The target was a DUF6915 domain-containing protein.

Target sequence: MSNSFYHAQSSARKWGGVPEDYIAIHEWIDASKAHFGDARHRALRHHTEGCWEAERVFGLTITVKKKRSGVEVRVPVREIAEQHVFEDLGYIPSLADWLRNMELKTWMGGKVKSTVSRADVLKGNSD

Starting minibinder sequence: DDIYISLFPYGEDGAYYVLYAYYIRDSGSVYERSYRLERKDPRLPEKVLEKIREFLEEVRRLNQ

Predicted complex (target, then binder):
Amino acid sequence: MSNSFYHAQSSARKWGGVPEDYIAIHEWIDASKAHFGDARHRALRHHTEGCWEAERVFGLTITVKKKRSGVEVRVPVREIAEQHVFEDLGYIPSLADWLRNMELKTWMGGKVKSTVSRADVLKGNSD
Amino acid sequence: DDIYISLFPYGEDGAYYVLYAYYIRDSGSVYERSYRLERKDPRLPEKVLEKIREFLEEVRRLNQ
Repeated sequence: MSNSFYHAQSSARKWGGVPEDYIAIHEWIDASKAHFGDARHRALRHHTEGCWEAERVFGLTITVKKKRSGVEVRVPVREIAEQHVFEDLGYIPSLADWLRNMELKTWMGGKVKSTVSRADVLKGNSD
Repeated sequence: DDIYISLFPYGEDGAYYVLYAYYIRDSGSVYERSYRLERKDPRLPEKVLEKIREFLEEVRRLNQ
């Protein structure tokens, strides 16, 4: 059972419906797993800002039909995302909390001296 | 219409709580409040309930 499906099951227990109503959101939060071999992949979306970005991707709410009553409810996407992050980490860090111990590299400041100038590019094939 | 309320630990090592409250109409409109609360506050449970009560009163007024 994938980690994302575990979260989708948890969402369905909390807000109703079925895991399939939620899985796209949870897979989106975990998408960086394909690019990192360890838990640091979570720095991409497991934070306050990632939960807000989920609203931009999926909208403010999704509509879920309750199994027993058949009633449709609107579930806030931010809550679904925050539950995912809380289930993985036990709290919701900010992006800044993730970055605090990142080594600062020269290129990050935009002051890295270019070894290729515009003039060099325009001349590059002549000499 | 739906109401959702949650309390999550936030920040580095879960240093504070945020209480979210949502009122979502059938139209899809969302009325939202959030409150930052001190994790170590001895009156935290009382303050959570006070904020929930305030929020529910605001919702009631929106429906007048």

All structures and binding effects were predicted by computation, and none was measured experimentally.

## Design 1: Y22→R

Binder replacement Y22→R was predicted to diminish binding greatly relative to the starting design, which served as the first reference. On the binder's second strand, Y22 had rested against target P76 and E79 and hydrogen-bonded to E79. The variant could not be placed reliably on the target. Arginine can pair with glutamate, so the loss suggested that the aromatic ring's fit mattered more here than a complementary charge.

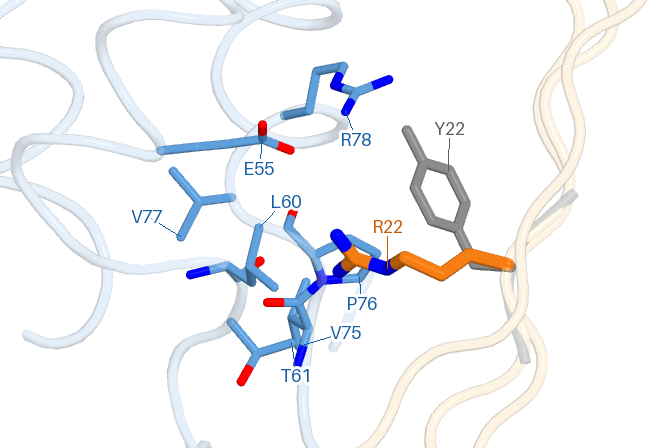
Y22→R is overlaid on the reference pose near target P76 and R78, with the old side chain gray, the new one orange and target residues blue. Here and below, any dashes link polar atoms that lie close in one sampled model; only those that persist from model to model count as bonds in the text.

## Design 2: G11→W

Predicted binding was much weaker with G11→W, in the loop after the binder's first strand. G11 had formed a backbone-to-backbone hydrogen bond with target I92, whereas the variant's position was uncertain. Glycine permits close approaches and backbone angles that other residues disfavor, and the bulky indole may have been incompatible with either.

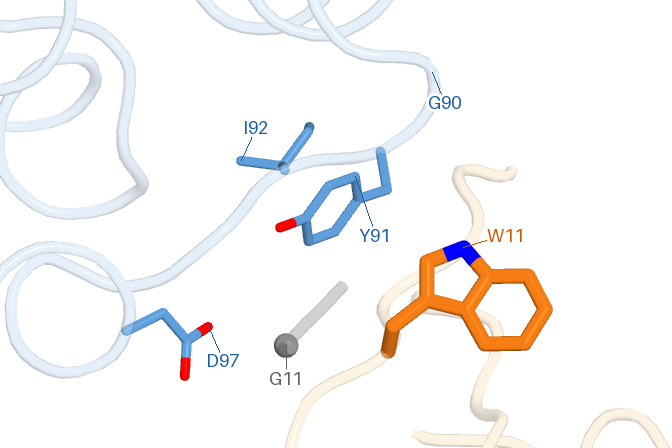
G11→W is shown with target G90, Y91, I92 and D97.

## Design 3: G11→L

G11→L, at the same binder position, was also predicted to diminish binding sharply. No dependable model showed whether the backbone bond to target I92 survived. Because leucine is smaller than tryptophan and aliphatic, the penalty did not appear specific to a large aromatic ring.

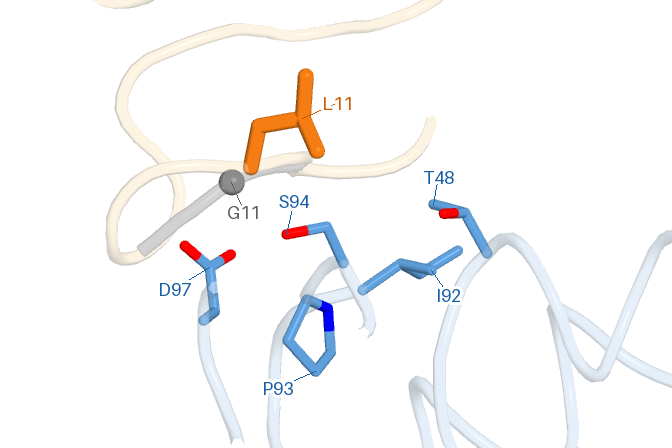
G11→L is shown with target T48, I92, P93 and D97.

## Design 4: Y10→I

Replacing Y10 with isoleucine in the binder's first strand left predicted binding far weaker. The tyrosine had lain against target T48 and I92 and hydrogen-bonded to target E82. The new contacts could not be established, but isoleucine is shorter and has no hydroxyl, so hydrophobic character alone was probably insufficient.

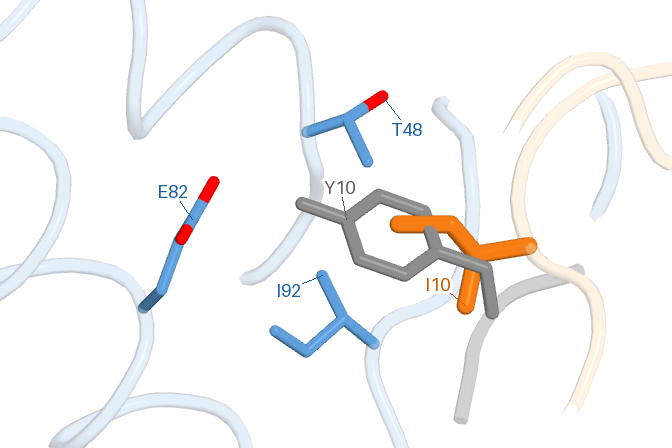
Y10→I is shown with target T48, E82 and I92.

## Design 5: Y4→P

Y4→P, also in the binder's first strand, was predicted to diminish binding severely. Y4 had contacted target W15, R74, V75 and P76 and hydrogen-bonded to the R74 backbone. The variant had no well-defined binding arrangement. Proline lacks both an aromatic ring and a backbone amide hydrogen, and may have disrupted side-chain packing and strand pairing together.

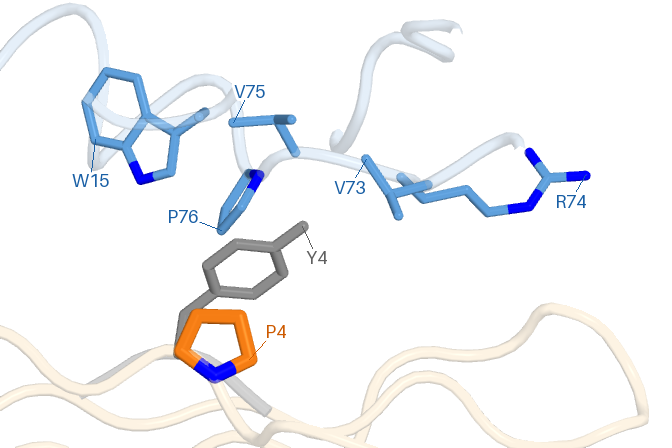
Y4→P is overlaid on the reference pose beside target W15 and V73 through P76.

## Design 6: G11→V

With G11→V in the binder loop, predicted binding fell far below that of the reference. The model was again too uncertain to assess the backbone bond to target I92. Valine, leucine and tryptophan all incurred large penalties despite their different sizes, consistent with a need for glycine's compactness or conformational freedom.

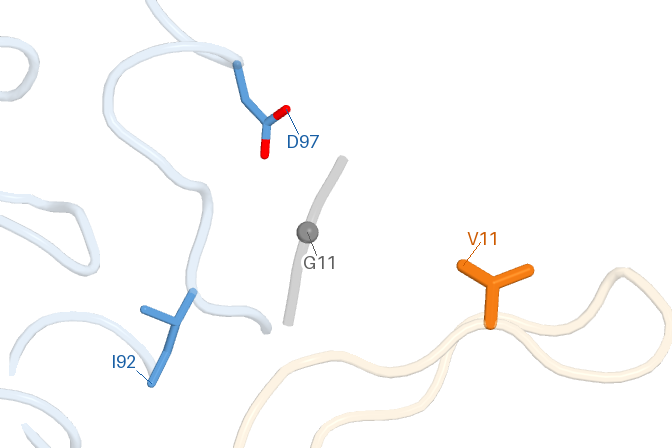
G11→V is overlaid on the reference pose near target I92 and D97.

## Design 7: Y4→W and E32→S

Together, binder replacements Y4→W and E32→S gave much weaker predicted binding. Y4 had fitted against target W15 and R74 through P76, while E32, on the binder's third strand, had formed a salt bridge with target R78. The variant's contacts were unresolved. The larger ring may have fitted poorly, and serine could not supply the salt bridge, but the two effects were not separated.

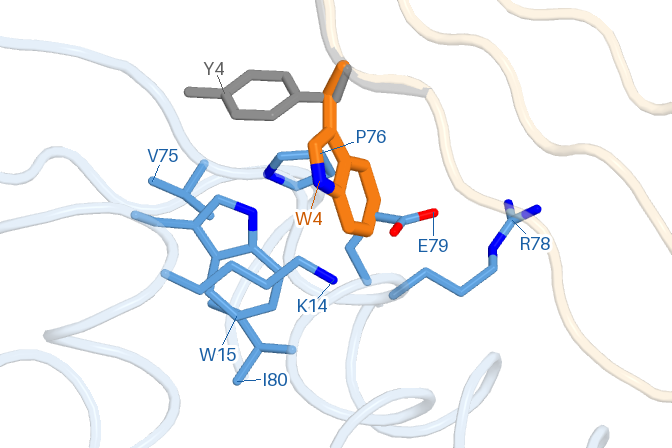
Y4→W is shown with nearby target residues including W15, V75 and P76.

## Design 8: P9→F

A large drop in predicted binding followed P9→F in the binder's first strand. P9 had nestled against target F86 and Y91, with its backbone hydrogen-bonded to that of target I92. No trustworthy placement emerged for the variant. Proline's compact, constrained ring may have suited this aromatic surface while holding the backbone in position.

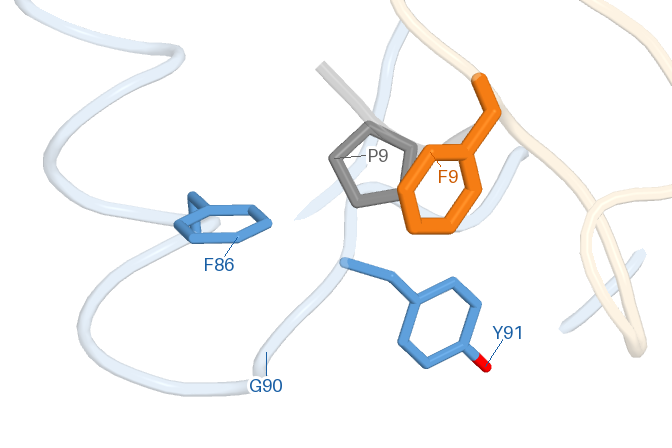
P9→F is shown with target F86, G90 and Y91.

## Design 9: D2→Q

D2→Q, near the start of the binder's first strand, was predicted to boost binding. Like aspartate, glutamine contacted target V73 and hydrogen-bonded to the target R74 backbone. Elsewhere, packing was lost between binder Y10 and target T48 and between binder Y20 and target E82. The replacement removed a negative charge and lengthened the side chain, but the contacts did not explain the gain. This design became the reference, and Q2 was carried forward.

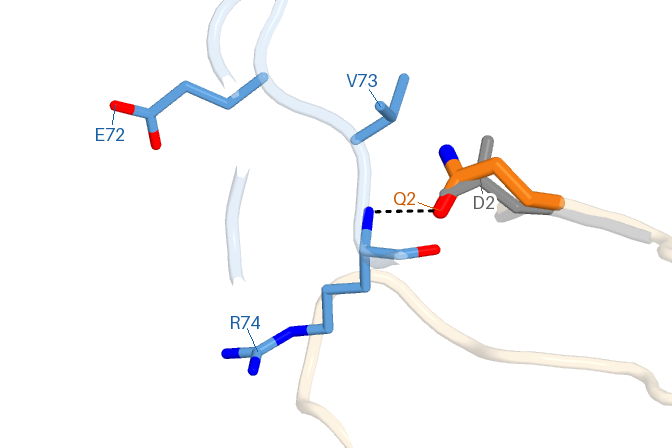
D2→Q is shown with target E72, V73 and R74.

## Design 10: V30→L

Against the new reference, V30→L on the binder's third strand weakened predicted binding. Valine had sat against target L60, whereas leucine only grazed target T61. Binder Y10 and Y20 regained their packing against target T48 and E82, respectively, without offsetting the loss. The β-branched valine, which favors strands, probably met L60 with a more suitable shape.

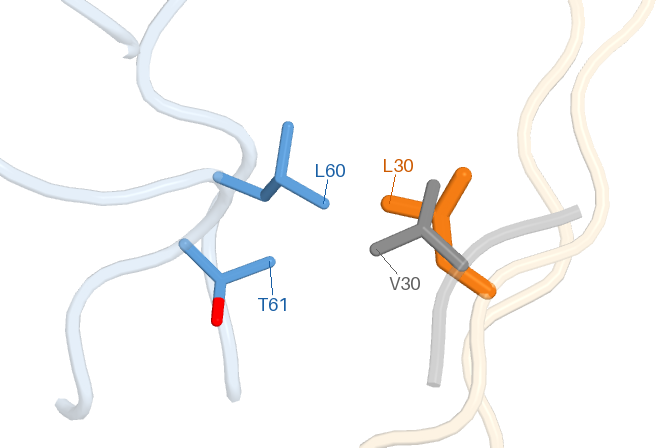
V30→L is shown with target L60 and T61.

## Design 11: G28→Q

G28→Q, on the same binder strand, was predicted to diminish binding greatly. G28 had made only marginal contact with target R74, and the variant could not be positioned with confidence. So slight a contact did not account for the result. Glycine may instead have supported the backbone shape where the third strand left the preceding loop.

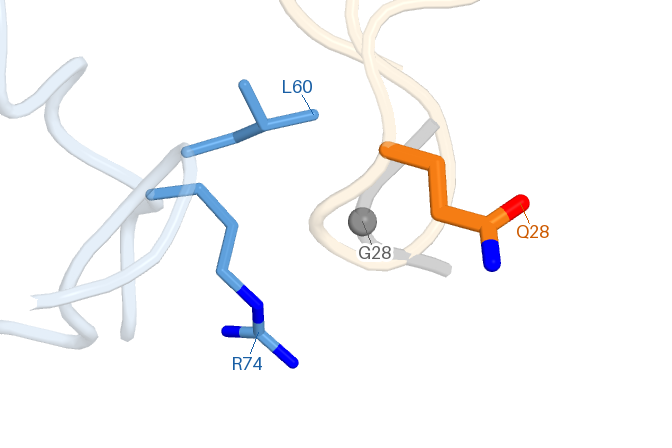
G28→Q is shown with target L60 and R74.

## Design 12: F8→H

Predicted binding was weaker after F8→H in the binder's first strand. Phenylalanine had packed against target E82, Q83, F86 and I92. Histidine hydrogen-bonded to E82 but retained only the I92 packing, while binder Y10 regained contact with target T48. The hydrogen bond apparently did not compensate for the reduced coverage of a smaller, more polar ring.

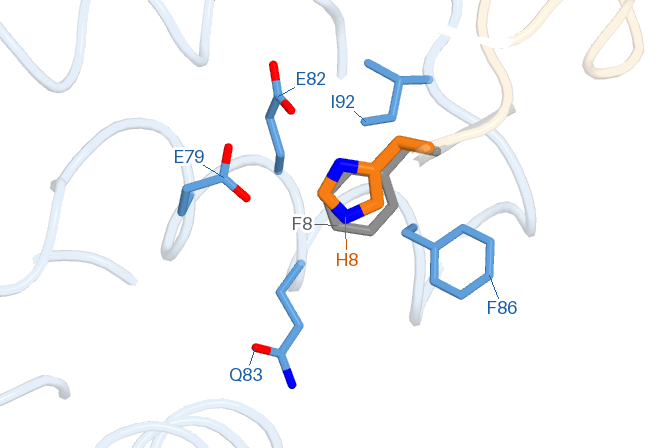
F8→H is shown with target E79, E82, Q83, F86 and I92.

## Design 13: Y20→R

Y20→R, on the binder's second strand, was predicted to boost binding greatly. In the reference, Y20 had only brushed target W52, R78, E79 and E82. Arginine formed salt bridges with E79 and E82, and binder Y10 gained packing against target T48 and E82. Pairing a long, positive side chain with these glutamates likely outweighed any repulsion from nearby target R78. The design, carrying Q2 and R20, became the reference.

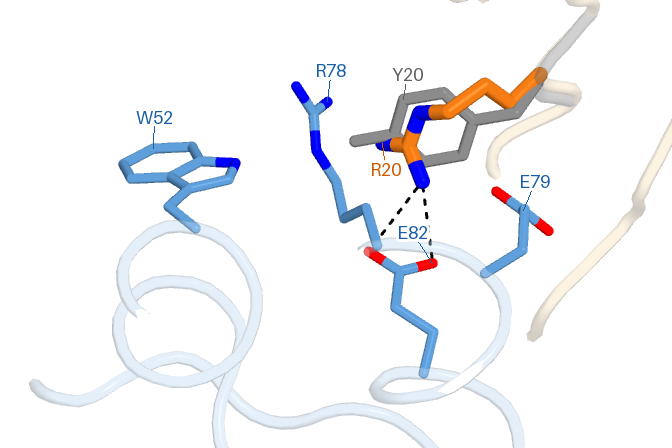
Y20→R is shown with target W52, R78, E79 and E82.

## Design 14: Y22→V

Binder replacement Y22→V made predicted binding far weaker. Tyrosine had packed against target P76 and E79 and hydrogen-bonded to E79, but valine scarcely reached either residue and formed no such bond. Taken with Y22→R, this suggested that neither a short hydrophobic side chain nor a long charged one could reproduce the fit of the phenolic ring.

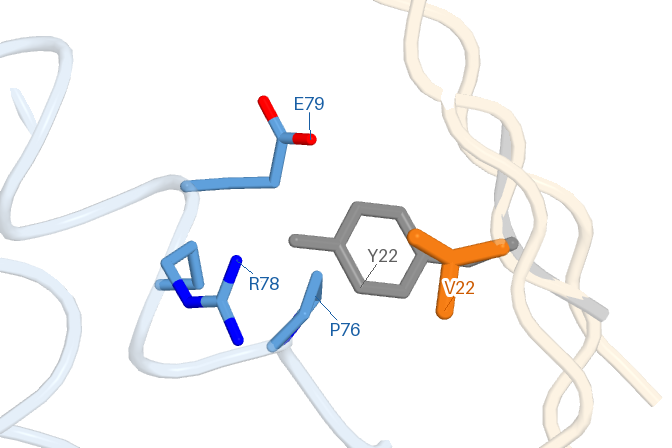
Y22→V is shown with target P76, R78 and E79.

## Design 15: F8→W and D13→G

Predicted binding was stronger when binder replacements F8→W and D13→G were combined. Tryptophan preserved the packing against target E82, Q83, F86 and I92, extended it to target E79, and added hydrogen bonding to E79 and E82. Binder loop position 13 only skimmed target Y91 both before and after. The contacts made W8 a plausible contributor, but neither replacement was tested alone, and glycine could have altered the loop. Both were kept in the new reference.

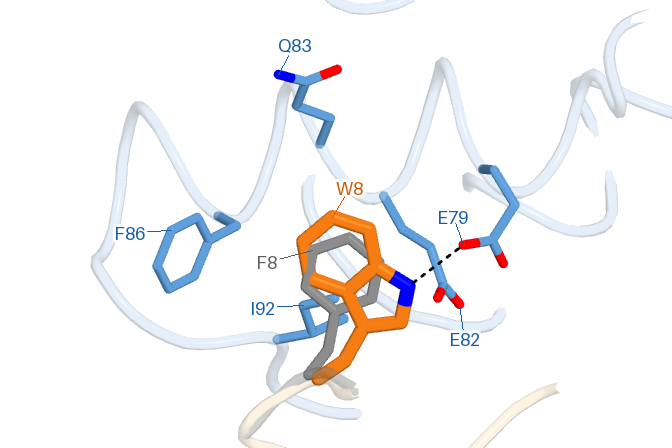
F8→W is shown with target E79, E82, Q83, F86 and I92.

## Design 16: D26→Y

D26→Y, in the loop between the binder's second and third strands, left predicted binding essentially unchanged. Both residues hydrogen-bonded to target R74 through their own backbone, which probably explained why such different side chains were tolerated. The replacement was not retained.

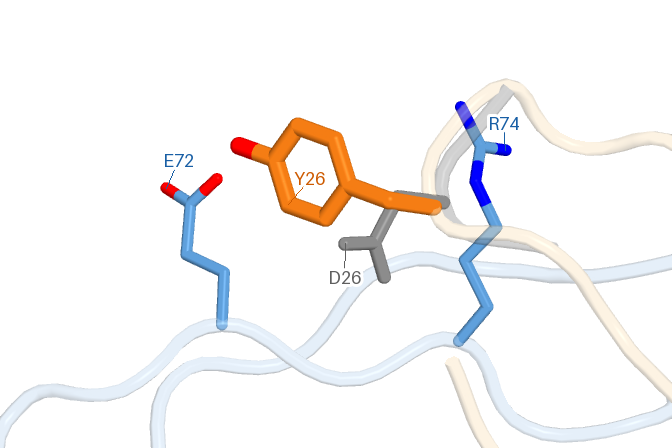
D26→Y is shown with target E72 and R74.

## Final design and interface preferences

Design 15 was the best overall. It carried D2→Q, F8→W, D13→G and Y20→R, had a confidently modelled interface, and was predicted to bind far more strongly than the starting design.

Final minibinder sequence: DQIYISLWPYGEGGAYYVLRAYYIRDSGSVYERSYRLERKDPRLPEKVLEKIREFLEEVRRLNQ

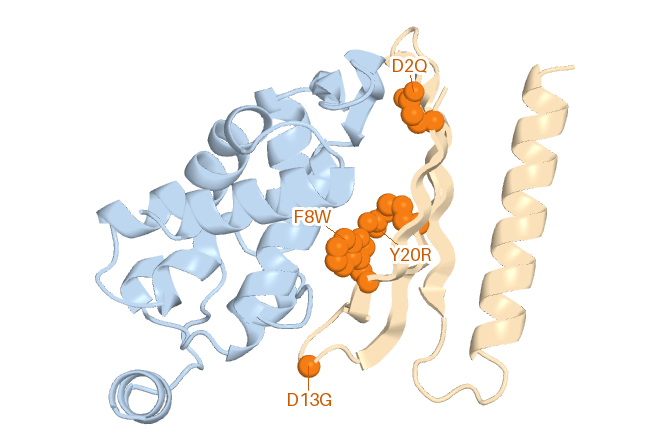
The final complex is shown with the target pale blue, the binder pale orange and side chains that differ from the start as orange spheres.

The predictions favored a binder that met the target helix bearing E79, E82, Q83 and F86 with both aromatic packing and polar partners. On the binder, this meant arginine at position 20 for the glutamates, hydrogen-bonding tyrosines at 10 and 22, and a large aromatic ring at 8, with tryptophan favored in combination with G13. Binder S6 hydrogen-bonded to target E79 and binder E32 paired with target R78, although their individual contributions were not tested.

On either side, the favored models relied on backbone hydrogen bonds and close fit. Binder Q2, preferred over aspartate, and aromatic Y4 lay along the target strand around R74, while the compact binder residues P9 and G11 engaged the target loop at I92. The β-branched binder residues I24 and V30 covered target T61 and L60, respectively.

The predictions argued against adding bulk at binder G11, G28 or P9, placing proline at position 4, removing the rings at 10 or 22, or using histidine at 8 or leucine at 30. Positive charge was favored selectively: arginine helped at binder position 20, where tyrosine had made little contact, and was strongly disfavored at 22, where tyrosine was already well packed and hydrogen-bonded.